Side-chain substitutions in a minibinder against RsfS

The target is the ribosomal silencing factor RsfS from Actinomycetota.

Target sequence: MTASAEALAMARVAALAAEDKLGHDVAVIDVSEQLVITDLFVIASADNERQVNAITDEVEDKMREAGYKPVRREGTREGRWALLDYIDIVIHIQHADERAFYALESLWKDCPTVDVTSDQESE

Starting binder sequence: SEKEKYEKELKEMVDKAEDKSAKEIAEIGERVVDFVKKHFPDKDLDIKLEKIKEAIEYAKEGQEKRAATLKIILLKIKIVINPSLQ

Backbone model:
Amino acid sequence: MTASAEALAMARVAALAAEDKLGHDVAVIDVSEQLVITDLFVIASADNERQVNAITDEVEDKMREAGYKPVRREGTREGRWALLDYIDIVIHIQHADERAFYALESLWKDCPTVDVTSDQESE
Amino acid sequence: SEKEKYEKELKEMVDKAEDKSAKEIAEIGERVVDFVKKHFPDKDLDIKLEKIKEAIEYAKEGQEKRAATLKIILLKIKIVINPSLQ
């Protein structure tokens, strides 16, 4: 199975929003063969709790402008991490010091990454 | 029907995860995997259920972030079984 066109469009909106707020290590992971319903996992990191919250707010704003609404959000009040569930995609924004982020990515290590922010799709 | 009975039981089981601690979510996950394997083998979910079992072991390490990820995964299994169960 591969990710749907709608999931890819959603992930592009989220990834660009994270990049606009200077999120780093932005990655989109195609989990559609490993999970049910959700096609893509979008991951972004930030250097401090204020930036985690700012990226989360920007992602939510841009997703809402594109017509997407989350069904669930999870996170800490301190801003160590936030998780936004849009059904077809799940967005994870976290403090870079949360090395458990790489452990979480390790769970999905056999899943392909997807480039949703490039305008270069000539192949 | 029996399928409708099992679908309702699955929904009740999964919905319990919404308000549970990290340890309890992993326990719910184990029961969900077993229940789906037993009562919905026709859904062809074996590969996905094995990944969910990996996520359960990951969540047992007790971190809230890992448990939140597992909860989201579990809440979606009911929709695959019956899309109207949200």
């Amino acid at each position: 199975m591969t990710a749907s066109a709608e999931a890819l469009a959603m992930a592009r909106v989220a990834a660009l929003a994270a990049e606009d707020k200077l999120g780093h290590d932005v990655a989109v992971i195609d989990v559609s063969e490993q999970l049910v319903i959700t096609d893509l996992f979008v991951i972004a990191s930030a250097d401090n709790e204020r930036q985690v919250n700012a990226i989360t707010d920007e992602v939510e704003d841009k997703m809402r402008e594109a017509g997407y609404k989350p069904v669930r959000r999870e996170g800490t009040r301190e801003g160590r991490w936030a998780l936004l569930d849009y059904i077809d995609i799940v967005i994870h924004i976290q403090h870079a010091d949360e090395r458990a982020f790489y452990a979480l990515e390790s769970l999905w290590k056999d899943c392909p990454t997807v480039d949703v922010t490039s305008d270069q799709e000539s192949e | 029907s029996e399928k409708e009975k099992y679908e309702k039981e699955l929904k009740e089981m999964v919905d319990k995860a919404e308000d549970k601690s990290a340890k309890e979510i992993a326990e719910i996950g184990e029961r969900v995997v077993d229940f789906v394997k037993k009562h919905f083998p026709d859904k062809d979910l074996d590969i996905k259920l094995e990944k969910i079992k990996e996520a359960i072991e990951y969540a047992k390490e007790g971190q809230e972030k890992r448990a939140a990820t597992l909860k989201i995964i579990l809440l979606k299994i009911k929709i695959v079984i019956n899309p109207s169960l949200q």

All structures and effects on binding described here are computed, not measured.

The first trial changes the binder's alanine 55 to valine and lysine 65 to alanine, and the variant is predicted to bind much more tightly. In helix 3, Ala55 only grazes target Leu107, whereas valine rests against both Leu107 and Trp108. In helix 4, Ala65 gives up the lysine's contacts with target His92 and Gln94 and lies against Trp81 and Tyr102, while binder Glu64 and Arg66 gain contacts. A closer nonpolar fit is a plausible cause, though neither substitution can take sole credit. This variant becomes the parent, the design on which further substitutions are made.

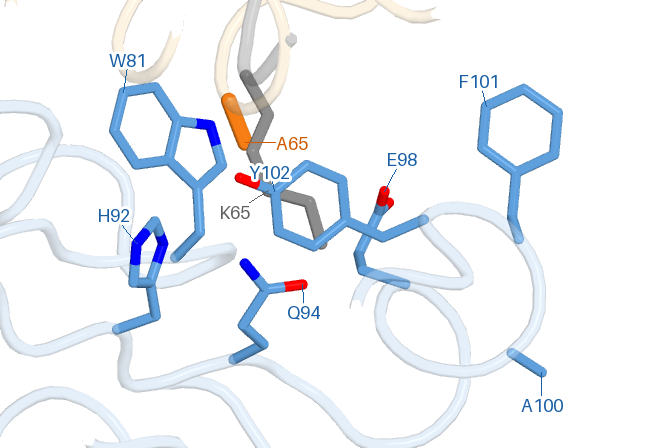
Lysine 65 to alanine near target Trp81, Gln94 and Tyr102, with the old side chain gray, the new one orange and target residues blue. Dashes in these pictures mark polar contacts in a single prediction; the text goes by what most predictions agree on, which may be fewer bonds.

Trial 2 changes glutamate 64 and arginine 66, both to phenylalanine, giving what is expected to be a much weaker binder. Position 64 stays against target Trp81. Arg66 hydrogen-bonds to the target backbone at Phe101 and Tyr102, while Phe66 lies on Ala103, Leu104 and Leu107 instead. Binder Tyr58 and Gln63 also lose contacts, so the added bulk may disturb the local fit.

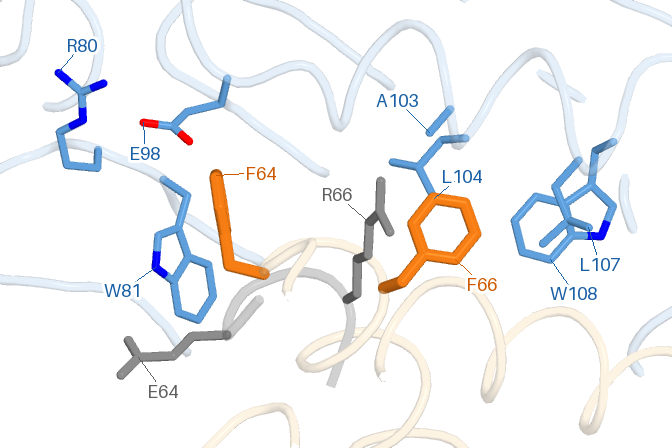
Arginine 66 and glutamate 64 to phenylalanine, with target Trp81, Ala103, Leu104 and Leu107.

With isoleucine 52 to phenylalanine and isoleucine 72 to tyrosine, the trial 3 variant is predicted to bind far more weakly. Position 52 in helix 3 loses its hold on target Leu35. In helix 4, Tyr72 leaves target Arg72 and Leu83 and hydrogen-bonds to Thr38, while binder Lys76 loses its own bond to that threonine. The rings may be too large for these sites.

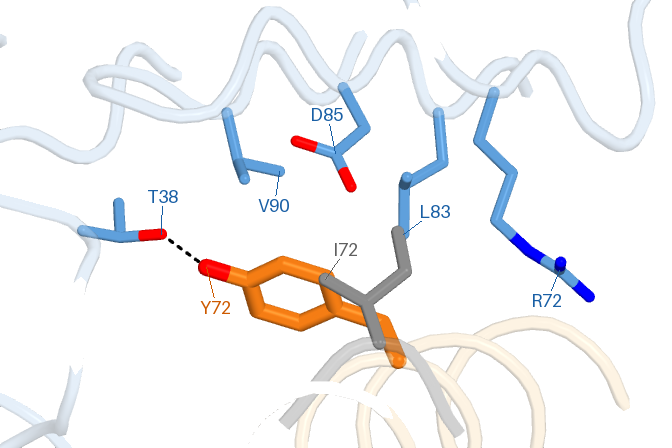
Isoleucine 72 to tyrosine, with target Thr38, Leu83, Asp85 and Val90.

Trial 4 pairs lysine 51 to tyrosine with valine 55 to tryptophan, and much weaker binding is predicted. Lys51, in helix 3, lies against target Gln34 and Trp108 and hydrogen-bonds to the Leu107 backbone. Tyrosine keeps only the Gln34 contact. Trp55 adds a contact with target Leu104, which apparently does not make up the loss.

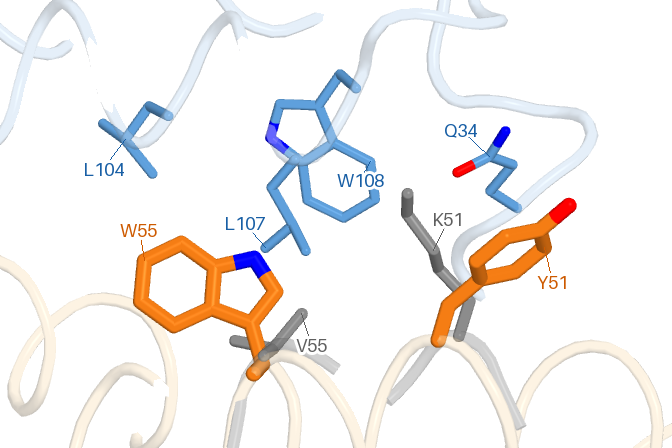
Valine 55 to tryptophan and lysine 51 to tyrosine, with target Gln34, Leu104, Leu107 and Trp108.

In trial 5, tyrosine 58 to leucine and alanine 68 to tyrosine are expected to make a much weaker binder. Tyr58, in helix 3, spans target Tyr102, Leu104 and Leu107, but leucine reaches only Leu107. Tyr68 adds target Glu74 to its Trp81 contact, yet binder residues 63, 65 and 66 each lose an interaction. The broad ring at 58 may help seat this region.

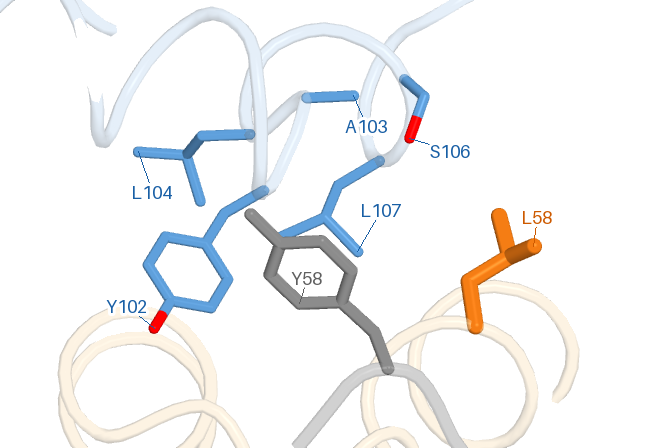
Tyrosine 58 to leucine, with target Tyr102, Leu104 and Leu107.

Trial 6 changes lysine 48 to serine and alanine 65 to lysine. The variant is predicted to bind much more weakly. Ser48, in helix 3, still engages the target loop from Gln34 to Val36. Lys65 regains its hydrogen bond to target Gln94 but loses Tyr102. Together with the first trial, this suggests that a small side chain at 65 is worth more than that bond.

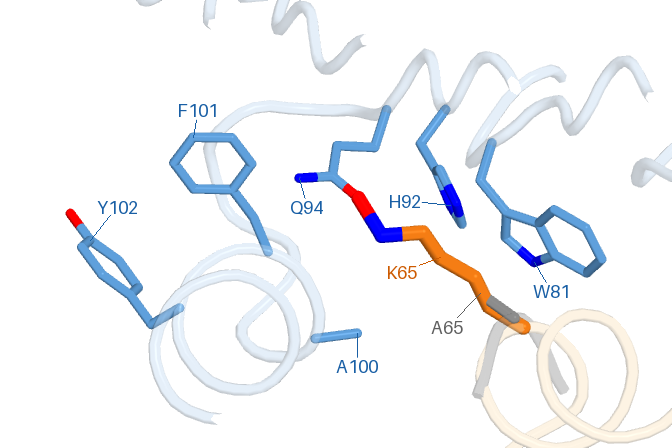
Alanine 65 to lysine, with target Trp81, Gln94 and Tyr102.

Trial 7 combines tyrosine 58 to leucine with alanine 68 to methionine, and the result is expected to be a far weaker binder. Here Leu58 touches target Ala103, Leu104 and Leu107 but not Tyr102, and Met68 meets target Glu74 and Trp81. Binder Val55 loses target Trp108. Since both leucine variants also enlarge residue 68, the effect of removing the ring cannot be separated from that of adding bulk.

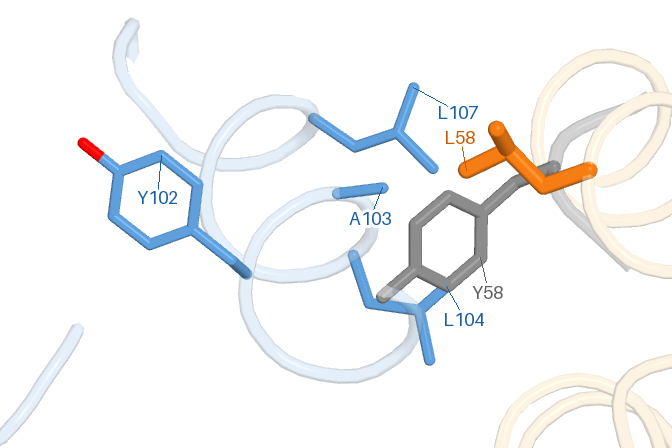
Tyrosine 58 to leucine, with target Tyr102, Ala103, Leu104 and Leu107.

For lysine 51 to glycine and glutamate 64 to isoleucine, in trial 8, the prediction is much weaker binding. The variant cannot be placed reliably on the target, so its contacts are unknown. Glycine removes the side chain that bridges target Gln34, Leu107 and Trp108, and it may also destabilize helix 3.

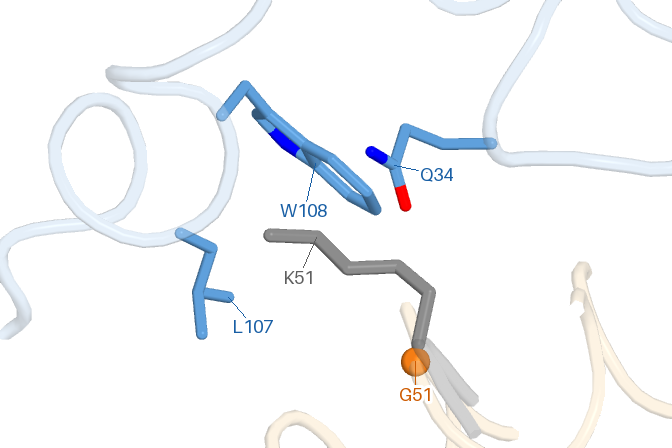
Lysine 51 to glycine, with target Gln34, Leu107 and Trp108.

Trial 9 changes lysine 51 to leucine and isoleucine 77 to phenylalanine, and this variant is predicted to bind far more weakly. Its position on the target is also uncertain, leaving no new contacts to interpret. Leucine suits a helix but cannot make the lysine's hydrogen bond. In the parent, Ile77 of helix 4 only brushes target Val36.

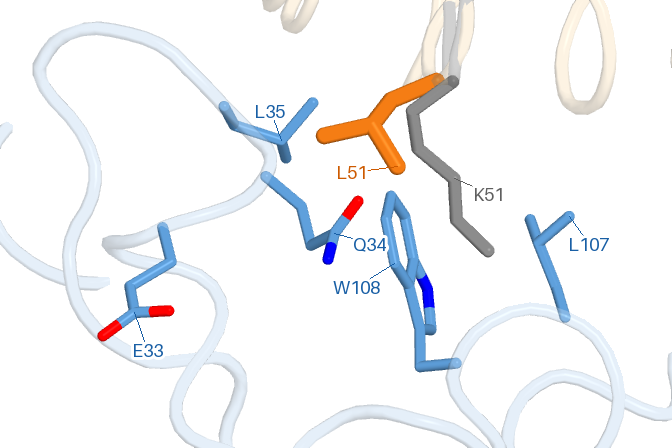
Lysine 51 to leucine, overlaid on the parent's pose, with target Gln34, Leu107 and Trp108.

Tyrosine 58 to glutamine and leucine 75 to valine, in trial 10, are expected to give a much weaker binder. Gln58 retains only target Leu107, and binder Val55, Gln63 and Ala65 each lose a contact. Position 75 in helix 4 hardly reaches target Arg72 with either side chain, so the missing ring is the likelier cause.

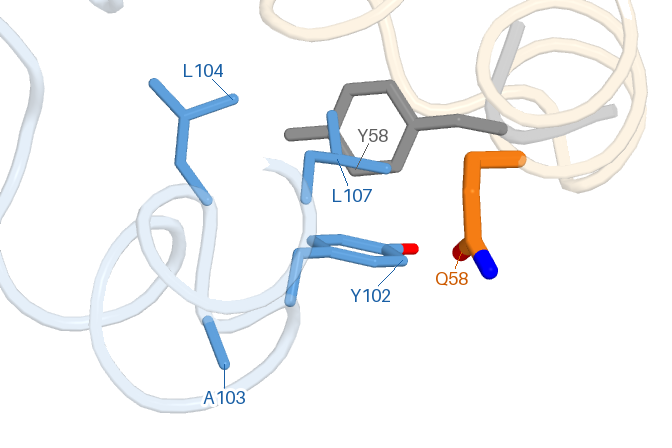
Tyrosine 58 to glutamine, with target Tyr102, Leu104 and Leu107.

Trial 11 takes lysine 51 to alanine and isoleucine 79 to arginine, with much weaker binding predicted. Ala51 loses target Leu107 and Trp108 and scarcely meets Gln34. In helix 4, Ile79 rests on target Ile37, whereas arginine merely skims Ile87. Both substitutions remove nonpolar contact, and either could be responsible.

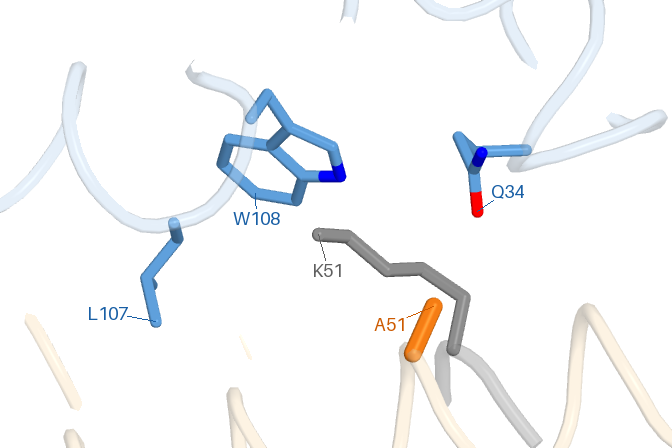
Lysine 51 to alanine, with target Gln34, Leu107 and Trp108.

Trial 12 changes isoleucine 73 to glutamine and leucine 75 to asparagine. The variant is predicted to bind more tightly. Gln73, in helix 4, keeps the contact with target Leu35 and adds a hydrogen bond to Thr38, while Asn75 remains at the fringe of target Arg72. The new bond is a plausible source of the gain. Binder Tyr58 loses its hydrogen bond and packing with target Tyr102, so these seem dispensable. Both substitutions pass into the new parent.

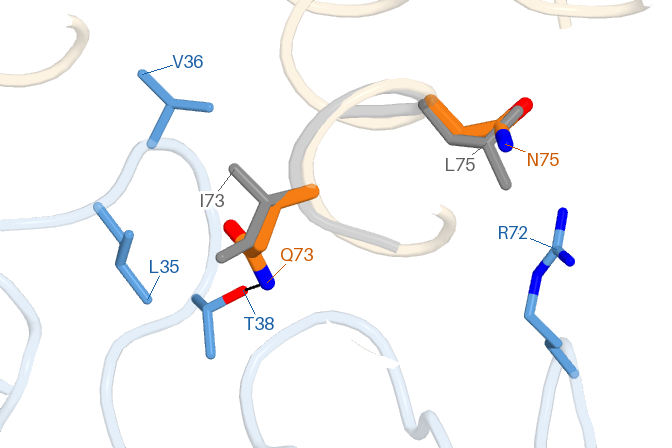
Isoleucine 73 to glutamine and leucine 75 to asparagine, with target Leu35, Thr38 and Arg72.

In trial 13, arginine 66 to leucine and glutamine 73 to glutamate are expected to make a stronger binder. Leu66 exchanges the arginine's contacts with target Tyr102 for the nonpolar helical surface of Ala100, Ala103 and Leu107, and binder Val55 settles against Leu107. Glu73 keeps the glutamine's contacts with target Leu35 and Thr38. Leucine may suit this surface better than the bulkier phenylalanine of trial 2, although the new charge at 73 could also contribute. This variant becomes the parent.

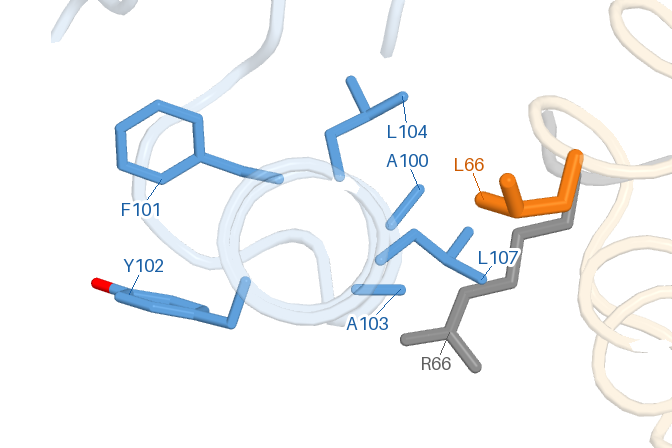
Arginine 66 to leucine, with target Ala100, Tyr102, Ala103 and Leu107.

Trial 14 changes glutamate 64 to phenylalanine and isoleucine 77 to tyrosine, and predicted binding is about the same. Phe64 has less contact with target Trp81 than glutamate does, while Tyr77 has more with target Val36. Unless the effects cancel, both positions are tolerant, which would point to Phe66 as the main liability in trial 2. The parent is retained.

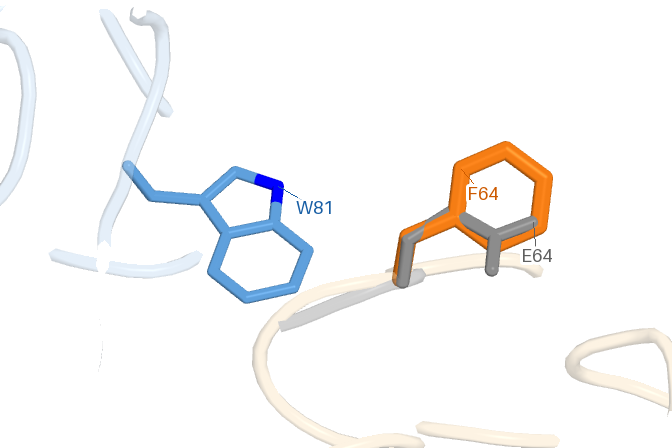
Glutamate 64 to phenylalanine, with target Trp81.

With lysine 51 to serine and isoleucine 79 to tryptophan, the trial 15 variant is predicted to bind more weakly. Serine hydrogen-bonds to target Gln34 but falls short of Leu107 and Trp108. Trp79 keeps target Ile37 and adds Ile87. The loss probably reflects the reach of lysine, which links the target's loop to its helix.

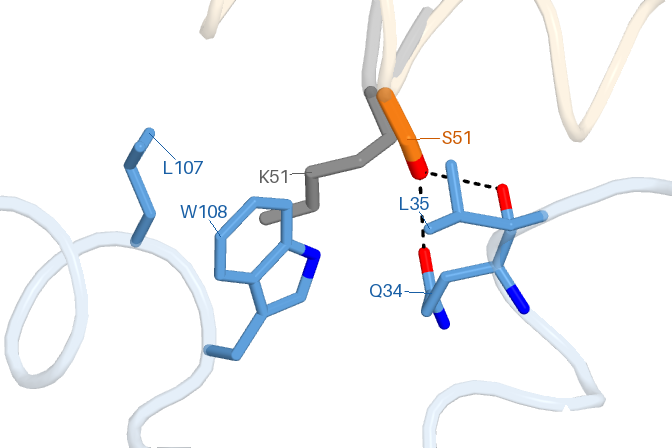
Lysine 51 to serine, with target Gln34, Leu107 and Trp108.

Trial 16 changes lysine 48 to aspartate and lysine 76 to arginine, and a much weaker binder is expected. The short Asp48 stays with target Gln34 but loses Leu35 and Val36. Arg76, in helix 4, preserves the salt bridge to target Asp85 and most of the lysine's other contacts, though binder Glu73 loses its bond to target Thr38. Lost packing at 48 or crowding near Thr38 could explain the result.

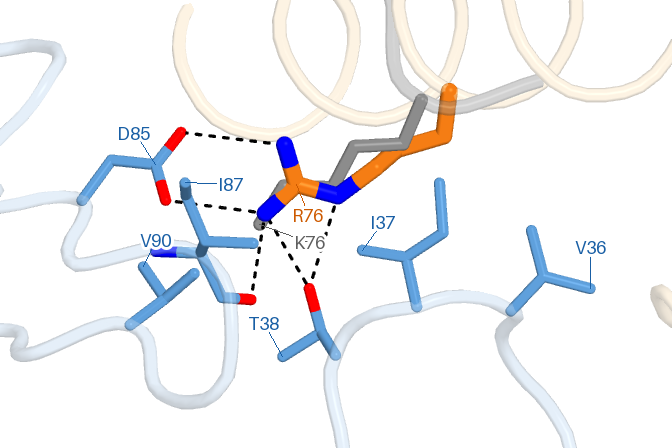
Lysine 76 to arginine, with target Ile37, Thr38, Asp85 and Ile87.

In trial 17, lysine 76 to tryptophan and valine 80 to lysine give a variant predicted to bind more weakly. Trp76 makes broad contact and hydrogen-bonds to target Asp85, but it forfeits the salt bridge and the bonds to Thr38 and the Ile87 backbone. One turn along helix 4, Lys80 keeps target Val36 and loses Ile37. The parent's charge at 76 and nonpolar group at 80 appear to match the target better.

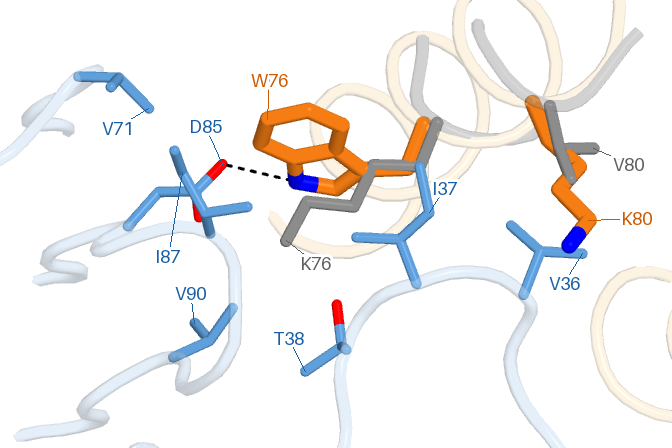
Lysine 76 to tryptophan and valine 80 to lysine, with target Val36, Ile37, Thr38 and Asp85.

Trial 18 changes glutamate 54 to asparagine and alanine 65 to arginine, and the variant is expected to be a weaker binder. Position 54 in helix 3 has little contact with target Leu107 in either form. Arg65 reaches beyond target Trp81 to Leu83, Ala100 and Leu104, with hydrogen bonds to Gln94 and the Ala100 backbone, while binder Val55 loses target Leu107. The added contacts do not explain the outcome. As with lysine, accommodating a long, charged side chain here may cost more than it returns.

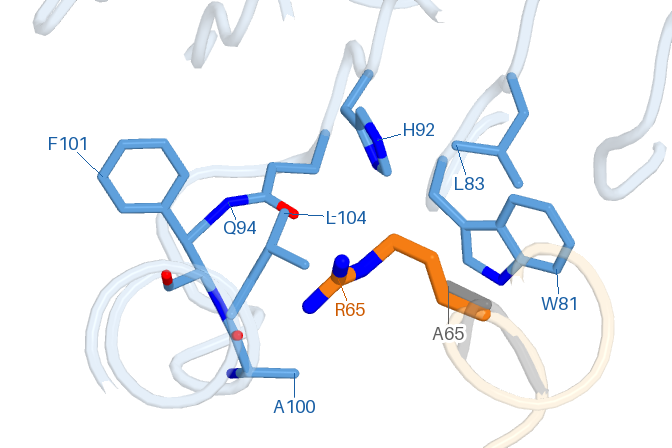
Alanine 65 to arginine, with target Trp81, Leu83, Gln94, Ala100 and Leu104.

Trial 19 pairs lysine 48 to glutamine with leucine 66 to valine, leaving predicted binding essentially unchanged. Gln48 covers target Gln34, Leu35 and Val36 as lysine does, suggesting that length matters more than positive charge. Val66 keeps only target Ala100, while binder Tyr58 gains a hydrogen bond to target Ser106, which may compensate. The parent is retained.

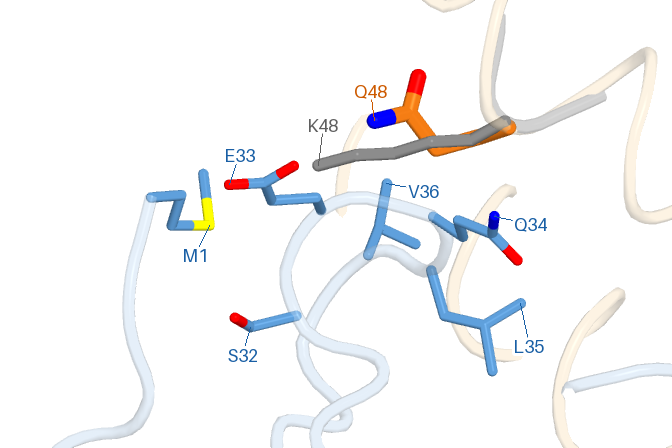
Lysine 48 to glutamine, with target Gln34, Leu35 and Val36.

The best design overall is that of trial 13, which is predicted to bind much more tightly than the start and has a confidently modelled interface. It carries alanine 55 to valine, lysine 65 to alanine, arginine 66 to leucine, isoleucine 73 to glutamate and leucine 75 to asparagine.

Final binder sequence: SEKEKYEKELKEMVDKAEDKSAKEIAEIGERVVDFVKKHFPDKDLDIKLEKIKEVIEYAKEGQEALAATLKIELNKIKIVINPSLQ

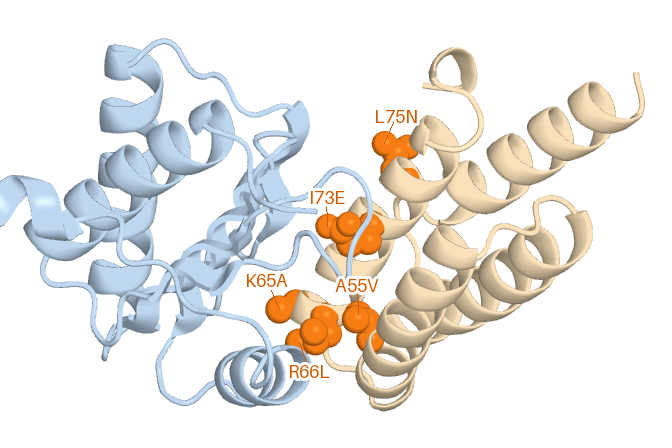
The whole final complex, with the target pale blue, the binder pale orange and side chains that differ from the start as orange spheres.

The predictions favor a binder that engages RsfS through helices 3 and 4, although each preference is inferred from paired substitutions. On helix 3, they favor a long side chain at 48 along target residues 34 to 36, and lysine at 51 to bridge target Gln34, Leu107 and Trp108. Valine at 55 and tyrosine at 58 cover the nonpolar helix around target Leu107.

On helix 4, they favor alanines at 65 and 68 against target Trp81, leucine or valine at 66, and isoleucine at 72 over target Leu83. Glutamate or glutamine at 73 bonds to target Thr38, lysine at 76 pairs with target Asp85, and nonpolar residues at 79 and 80 cover target Ile37. Binder positions 64, 75 and 77 appear more tolerant. The predictions argue against replacing binder Lys51, Tyr58 or Lys76, against long charged side chains at 65, and against aromatic rings at 52, 55, 66, 68 or 72, even where these add contacts.